# An antibody against a Streptomyces phosphopantetheine-binding protein

## The starting interface

The starting design was an antibody Fv that sat with its heavy chain across the helices of a phosphopantetheine-binding protein from Streptomyces. All structures and outcomes described here are computational estimates, not measurements.

Target: MGTAECLEVVLAAASEIFGTKVSAADNFFDLGGNSLVAVQLTAQLEEHLSKEVDNIDLLSAQNFEEFSMRLTE

Starting design: VH: QVQLQESGPGLVKPSETLSVTCTVSGGSVSSGNYLWGWIRQPPGKGLEWIGSIFRGEFTFYNPSLKSRVTISVDTSKNQFSLKLSSVTAADTAVYYCARIEYYRPSPSSYIGTFEFQHWGQGTLVTVSS VL: DIQMTQSPSTLSASVGDSVTITCRASQSIRRGVAWYQQKPGKAPKLLIYKASNLQSGVPSRFSGSGSGTEFTLTISSLQPDDFATYYCQQNSKSTWTFGQGTKLEIK

The predicted pose of the binder on its target:
Amino acid sequence: MGTAECLEVVLAAASEIFGTKVSAADNFFDLGGNSLVAVQLTAQLEEHLSKEVDNIDLLSAQNFEEFSMRLTE
Amino acid sequence: QVQLQESGPGLVKPSETLSVTCTVSGGSVSSGNYLWGWIRQPPGKGLEWIGSIFRGEFTFYNPSLKSRVTISVDTSKNQFSLKLSSVTAADTAVYYCARIEYYRPSPSSYIGTFEFQHWGQGTLVTVSS
Amino acid sequence: DIQMTQSPSTLSASVGDSVTITCRASQSIRRGVAWYQQKPGKAPKLLIYKASNLQSGVPSRFSGSGSGTEFTLTISSLQPDDFATYYCQQNSKSTWTFGQGTKLEIK
């Protein structure tokens, strides 16, 4: 899966969970993310991407673009 | 410059809970930019990461220790603490606290690593009858 | 969980020698390796991050290389201050693991 495709999957999942359009530049905590939201988002992404998703990659990323880049490394 | 100092009991009896506290100065345990971690080293042996805490809420534990470990933050004292339950002689070690940063080689890099740049001096905890 | 295996466990060398310490990861970690120096009674000191980047204040005789599963720390022209124990560490995921260490002793 390419980086651009991964980012689209991430933004779609995040938009569904946060209930608003999420962009690549948005930060998880600025949108009101917490531990429950983190578990929900990473579980959904593991299903869609068929790979393990580490919560620390989400939580320590400056934005969803960085998070998606970490997922494709 | 941030400084970290461990304080601990020195001696703990088998089956009891080991408790070590790290006092942070020159920075804040409340910072959303850092993880706060515990590492131990049995005498004459290697380093073992125990766990870390991020934003006072998100804990990450070494799977081999996870069932016995709790890490917490006390923002009023600018401290974070380790509790390790049901200890045995194998838990005798120097316990280090550290500040951990996700470091990017350049401002525009999306790929970096978690760096343990600031360590306390360590405190020896002996588990003995 | 990612295991890091260092070799050798002990290395004897003389001042002026060049030495290499190796670290093998049980699965690919790309460049997510740090190297530390530790002297008796002291906390570890970061030398190299992201496999090959020299930490500020570390002498240029230290260098790191590797990617994937194989990593090396090289110390050229050993100085008396370099006799210590060295550890590699996997640090790109949330479960961070250290190698067992390499003790560099004066011959």

Numbering runs sequentially along each chain. Heavy-chain Leu35, Phe54, Phe58, Phe60 and Phe114 covered a hydrophobic patch formed by target Phe29, Ile56 and Leu59. In CDR-H3, heavy-chain Tyr102, Arg104 and Tyr110 met the helix carrying target Glu66, Met69 and Arg70. Light-chain Ser94 hydrogen-bonded to target Asp54, and light-chain Arg30 reached target Glu73.

## CDR-H3 and the target's acidic residues

In trial 1, grafting heavy-chain Ile111Gln + light-chain Asn91Arg onto the starting design greatly improved its predicted grip. Heavy-chain Gln111 lay against target Glu73, as the isoleucine had. Light-chain Asn91 had made no lasting contact, but the arginine formed salt bridges with target Asp54 and Asp57, while light-chain Arg31 gained bridges to target Glu52 and Asp57. Charge pairing plausibly drove the gain, though neither edit was tested alone. Both were carried forward.

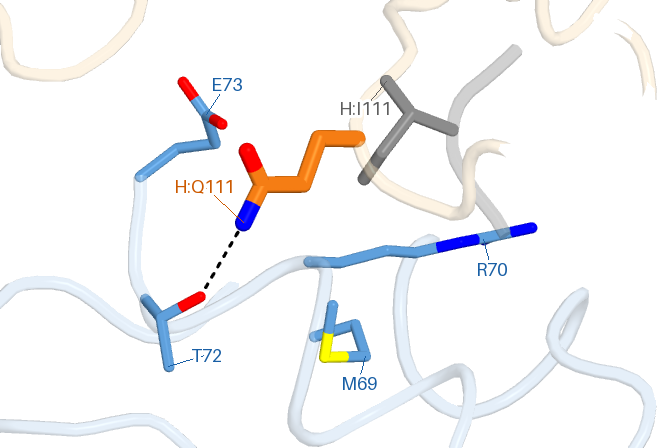
Heavy-chain Ile111Gln near target Met69, Arg70 and Glu73, with the old side chain gray, the new one orange and target residues blue. In every panel, a dashed line is a polar contact in that particular model; the discussion ignores those that don't recur across predictions.

In trial 2, the binder bearing heavy-chain Phe54Val + Arg104Phe was predicted to stick far worse than the best design so far. Heavy-chain Phe54 had rested on target Leu59 and Ser60, and heavy-chain Arg104 had paired with target Glu66. The variant could not be placed reliably, so the cost of losing the ring or the charge remained unclear.

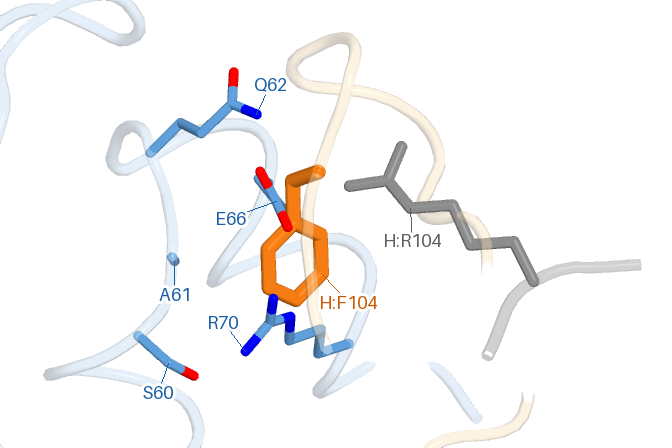
Heavy-chain Arg104Phe, laid onto the earlier design's pose, near target Gln62, Glu66 and Arg70.

In trial 3, heavy-chain Arg104Leu + light-chain Ser94Arg strongly disfavored complex formation in the model. The leucine lost hold of target Glu66. The new arginine reached target Glu46 and the Val53 backbone but gave up the serine's hydrogen bonds to target Asp54. Light-chain Arg31 and Arg91 also lost bridges, suggesting that the longer side chain disturbed the surrounding network.

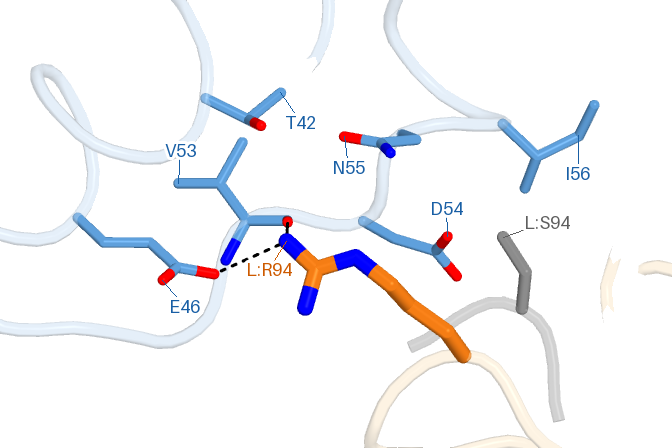
Light-chain Ser94Arg near target Glu46, Val53, Asp54 and Ile56.

In trial 4, the heavy-chain Gln111Arg + Phe114Tyr variant's predicted grip was looser than before. The arginine touched target Glu73 without forming a salt bridge. The tyrosine kept the ring's contact with target Ile56 and added hydrogen bonds to target Ser60 and Arg70. These may not have repaid the cost of taking a hydroxyl out of water.

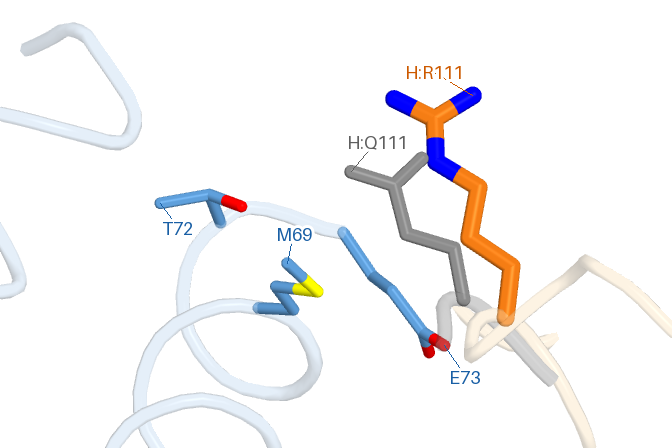
Heavy-chain Gln111Arg near target Met69, Thr72 and Glu73.

In trial 5, adding heavy-chain Phe114Leu + light-chain Arg31Tyr to the best design so far loosened its predicted grip. The leucine still touched target Ile56. The tyrosine hydrogen-bonded to target Asp57 but could not reproduce the arginine's salt bridges to target Glu52 and Asp57. A neutral ring probably suited this acidic stretch less well.

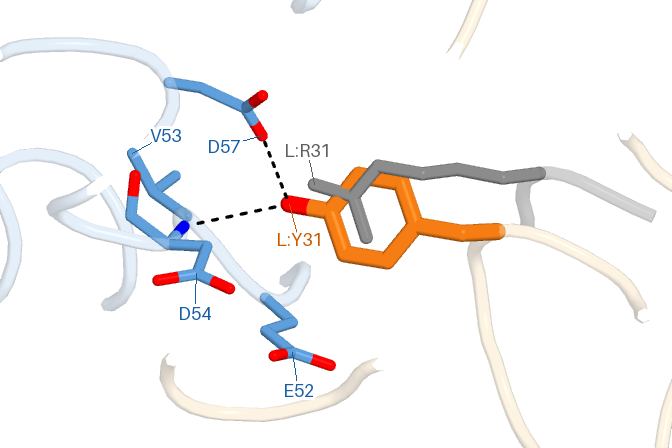
Light-chain Arg31Tyr near target Glu52, Asp54 and Asp57.

## The heavy-chain loops

In trial 6, the binder bearing heavy-chain Arg55Ser + Phe58Trp was predicted to stick worse than the best design so far. The short serine lost the arginine's contact with target Phe29. The tryptophan kept the phenylalanine's contacts with target Phe29, Ser35 and Leu59 and added Asn34. Either the lost contact or the bulkier ring could have been responsible.

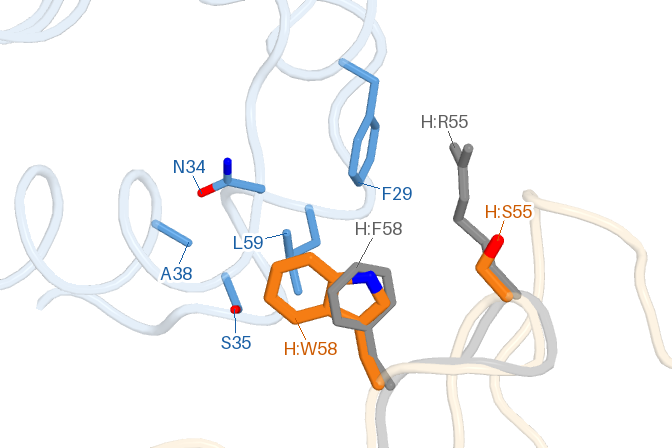
Heavy-chain Arg55Ser + Phe58Trp near target Phe29, Asn34, Ser35 and Leu59.

In trial 7, heavy-chain Arg104Lys + Tyr110Trp likely left complex formation about unaffected, according to the prediction. The lysine did not keep the bridge to target Glu66, and the tryptophan retained target Met69 but left Glu66. Heavy-chain Tyr102 regained a hydrogen bond to target Arg70. The Glu66 contacts thus seemed dispensable here, but the edits were not kept.

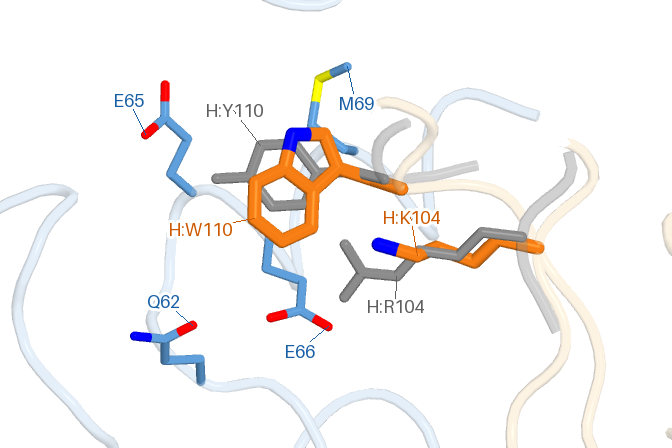
Heavy-chain Arg104Lys + Tyr110Trp near target Glu65, Glu66 and Met69.

In trial 8, the heavy-chain Arg55Tyr + Gln111Glu variant's modelled grip was looser than before. The tyrosine lost the contact with target Phe29. The glutamate still touched target Glu73, but now set one negative charge beside another, which probably introduced repulsion.

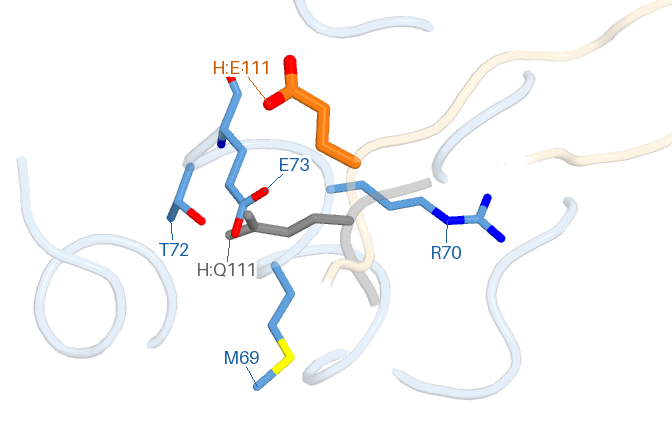
Heavy-chain Gln111Glu near target Met69, Arg70 and Glu73.

In trial 9, grafting heavy-chain Leu35Ile + Arg55Lys onto the best design so far sharply loosened its predicted grip. The isoleucine still met target Ile56, and the lysine still met target Phe29. Heavy-chain Tyr102 came away from target Arg70 while other contacts appeared. The contacts did not explain so large a loss from such conservative edits.

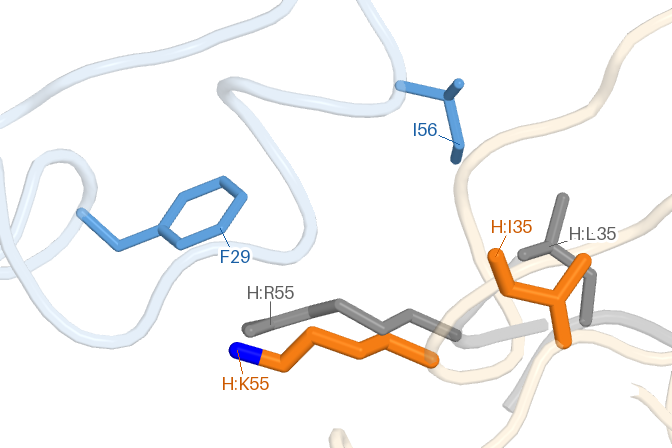
Heavy-chain Leu35Ile + Arg55Lys near target Phe29 and Ile56.

## The acidic stretch and the hydrophobic patch

In trial 10, the binder bearing light-chain Arg31Asn + Arg91Thr was predicted to stick far worse than the best design so far. Neither short, neutral side chain held on to the target. The arginines' bridges to target Glu52, Asp54 and Asp57 vanished and the binder moved, suggesting that these charges had anchored the light chain.

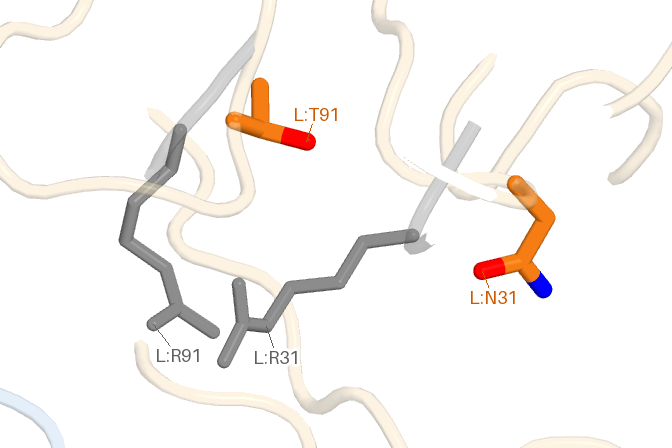
Light-chain Arg31Asn + Arg91Thr, with the old binder laid onto the new pose and no target residue close enough to draw.

In trial 11, heavy-chain Leu35Glu + Phe58Leu was computed to disfavor complex formation strongly. The glutamate only grazed target Ile56, where leucine had offered a matching nonpolar surface. The new leucine kept target Phe29 and Leu59 but lost Ser35. A charge beside the hydrophobic patch and thinner coverage of it may both have hurt.

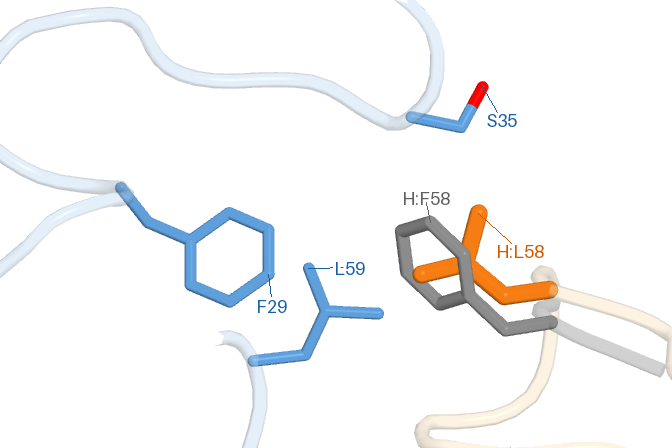
Heavy-chain Phe58Leu near target Phe29, Ser35 and Leu59.

In trial 12, the heavy-chain Phe114Tyr + light-chain Ser92Tyr variant's predicted grip was much looser than before. Heavy-chain Tyr114 again added hydrogen bonds to target Ser60 and Arg70. Light-chain Tyr92 leaned on target Glu52, which the serine had only brushed. No lost contact explained the drop, though a buried hydroxyl or crowding might have contributed.

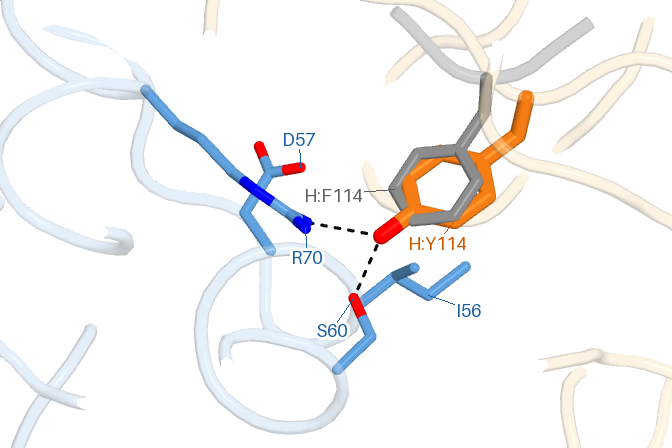
Heavy-chain Phe114Tyr near target Ile56, Ser60 and Arg70.

In trial 13, grafting heavy-chain Phe54Tyr + Tyr102Phe onto the best design so far improved its predicted grip. Heavy-chain Tyr54 kept target Leu59 and Ser60 and also reached Ile56. Heavy-chain Phe102 left target Arg70 for Ile56 and Ser60, while heavy-chain Phe114 took up Arg70. Heavy-chain Leu35 lost target Ile56, but the rings may have enclosed that residue more snugly. Both edits were carried forward.

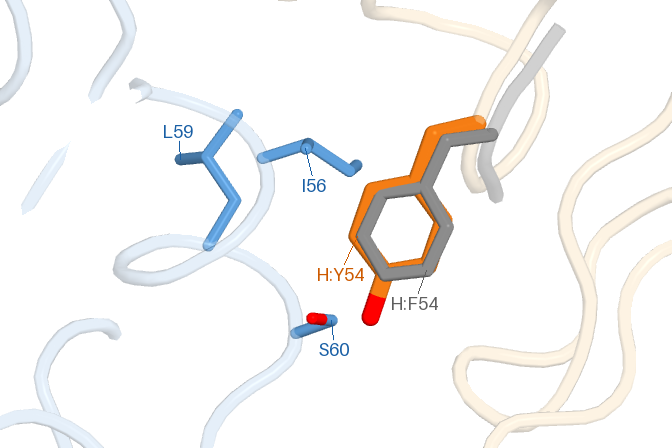
Heavy-chain Phe54Tyr near target Ile56, Leu59 and Ser60.

## Around target Ile56 and out to the rim

In trial 14, the binder bearing heavy-chain Tyr110Trp + light-chain Ser94Tyr was predicted to stick far worse than the best design so far. The binder settled differently, with the tryptophan on target Ser60 and Arg70 instead of Glu66 and Met69. The new tyrosine lay against target Ala38, Val39, Asn55 and Leu59, abandoning the serine's hydrogen bonds to target Asp54 and the Ile56 backbone. Since the tryptophan had seemed tolerable in trial 7, losing the small serine was the likelier cause.

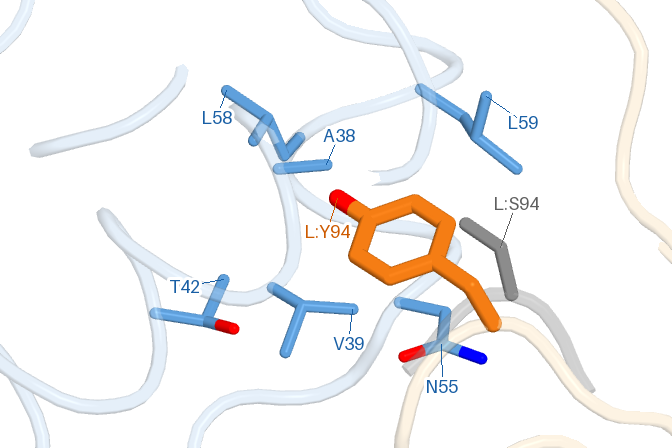
Light-chain Ser94Tyr near target Ala38, Val39, Asn55 and Leu59, with the old binder laid onto the new pose.

In trial 15, heavy-chain Phe58Leu + Phe60His heavily disfavored complex formation in the prediction. The original rings had covered target Phe29, Ser35, Ile56 and Leu59. No trustworthy arrangement emerged for the variant, perhaps because a smaller side chain and a more polar one matched this patch poorly.

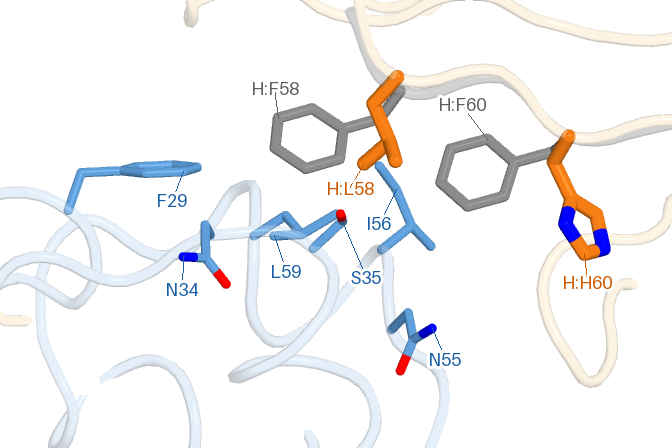
Heavy-chain Phe58Leu + Phe60His, laid onto the earlier design's pose, near target Phe29, Ser35, Ile56 and Leu59.

In trial 16, the heavy-chain Tyr54Phe + light-chain Arg31Tyr variant's computed grip was looser than before. The phenylalanine kept target Ile56, Leu59 and Ser60 and added Phe29. As in trial 5, the new tyrosine traded salt bridges with target Glu52 and Asp57 for a hydrogen bond to Asp57, again pointing to the lost charge.

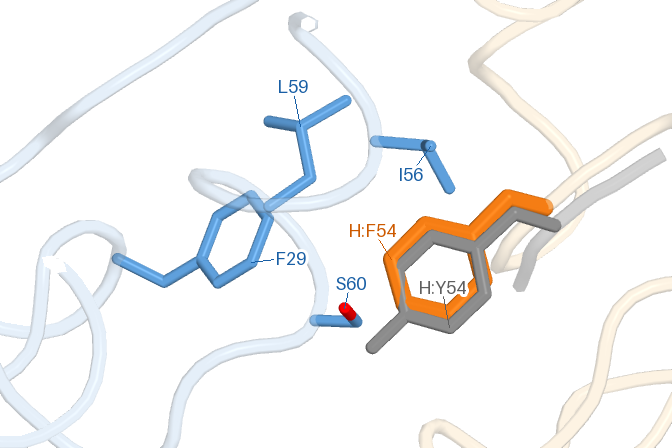
Heavy-chain Tyr54Phe near target Phe29, Ile56, Leu59 and Ser60.

In trial 17, adding heavy-chain Tyr110Phe + light-chain Arg91Lys to the best design so far greatly loosened its predicted grip. The phenylalanine kept target Glu66 but lost Met69. The lysine bridged to target Asp54 but lost Asp57 and Ile56, and light-chain Arg30 and Arg31 lost their bridges to target Glu52. Arginine's broad guanidinium group may have spanned the aspartates in a way lysine's amine could not.

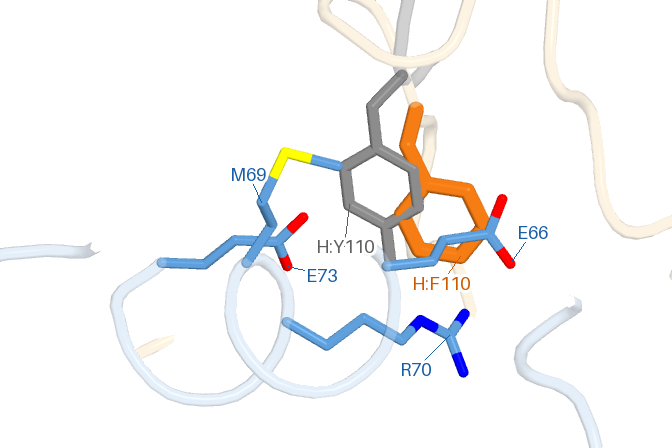
Heavy-chain Tyr110Phe near target Glu66, Met69 and Arg70.

In trial 18, the binder bearing heavy-chain Tyr54Phe + light-chain Lys93His was predicted to stick about as well as the best design so far, and was not kept. The phenylalanine held target Leu59 and Ser60 but left Ile56, which heavy-chain Leu35 picked up. The histidine replaced the lysine's salt bridge to target Glu46 with a hydrogen bond and kept the backbone bond to target Glu52. Barring offsetting effects, neither the hydroxyl nor this charge was essential.

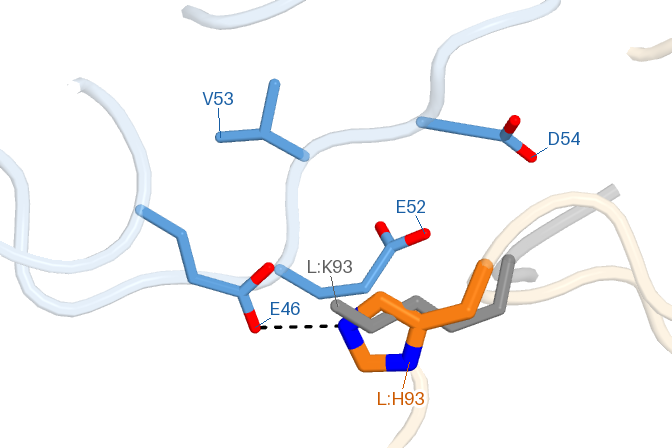
Light-chain Lys93His near target Glu46, Glu52 and Asp54.

## The interface as a whole

The best design overall came from trial 13 and carried heavy-chain Phe54Tyr + Tyr102Phe + Ile111Gln with light-chain Asn91Arg. Its interface was modelled with confidence, and it was predicted to bind far better than the starting design.

Final design: VH: QVQLQESGPGLVKPSETLSVTCTVSGGSVSSGNYLWGWIRQPPGKGLEWIGSIYRGEFTFYNPSLKSRVTISVDTSKNQFSLKLSSVTAADTAVYYCARIEFYRPSPSSYQGTFEFQHWGQGTLVTVSS VL: DIQMTQSPSTLSASVGDSVTITCRASQSIRRGVAWYQQKPGKAPKLLIYKASNLQSGVPSRFSGSGSGTEFTLTISSLQPDDFATYYCQQRSKSTWTFGQGTKLEIK

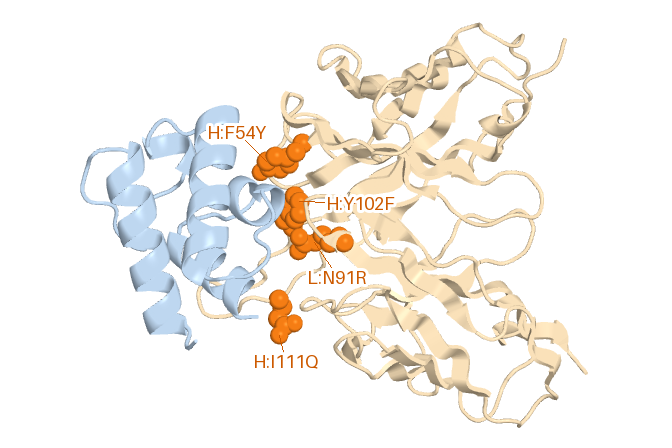
The whole final complex, with the target pale blue, the binder pale orange and side chains that differ from the start as orange spheres.

Because edits came in pairs, preferences at single positions remained inferences. The predictions favored arginine at light-chain 31 and 91, facing target Glu52, Asp54 and Asp57, with a small serine at light-chain 94 bonding to target Asp54. Over target Phe29, Ile56, Leu59 and Ser60, they favored aromatic rings: tyrosine or phenylalanine at heavy-chain 54, and phenylalanine at heavy-chain 58, 60 and 102. Heavy-chain Leu35, Arg55 and Phe114 were best left alone, while heavy-chain 104 and 110 and light-chain 93 tolerated some similar side chains.

The predictions weighed against removing the light-chain arginines' charge, enlarging light-chain 92 or 94, shrinking the CDR-H2 rings, adding a hydroxyl at heavy-chain 114, and placing glutamate beside target Ile56 or Glu73.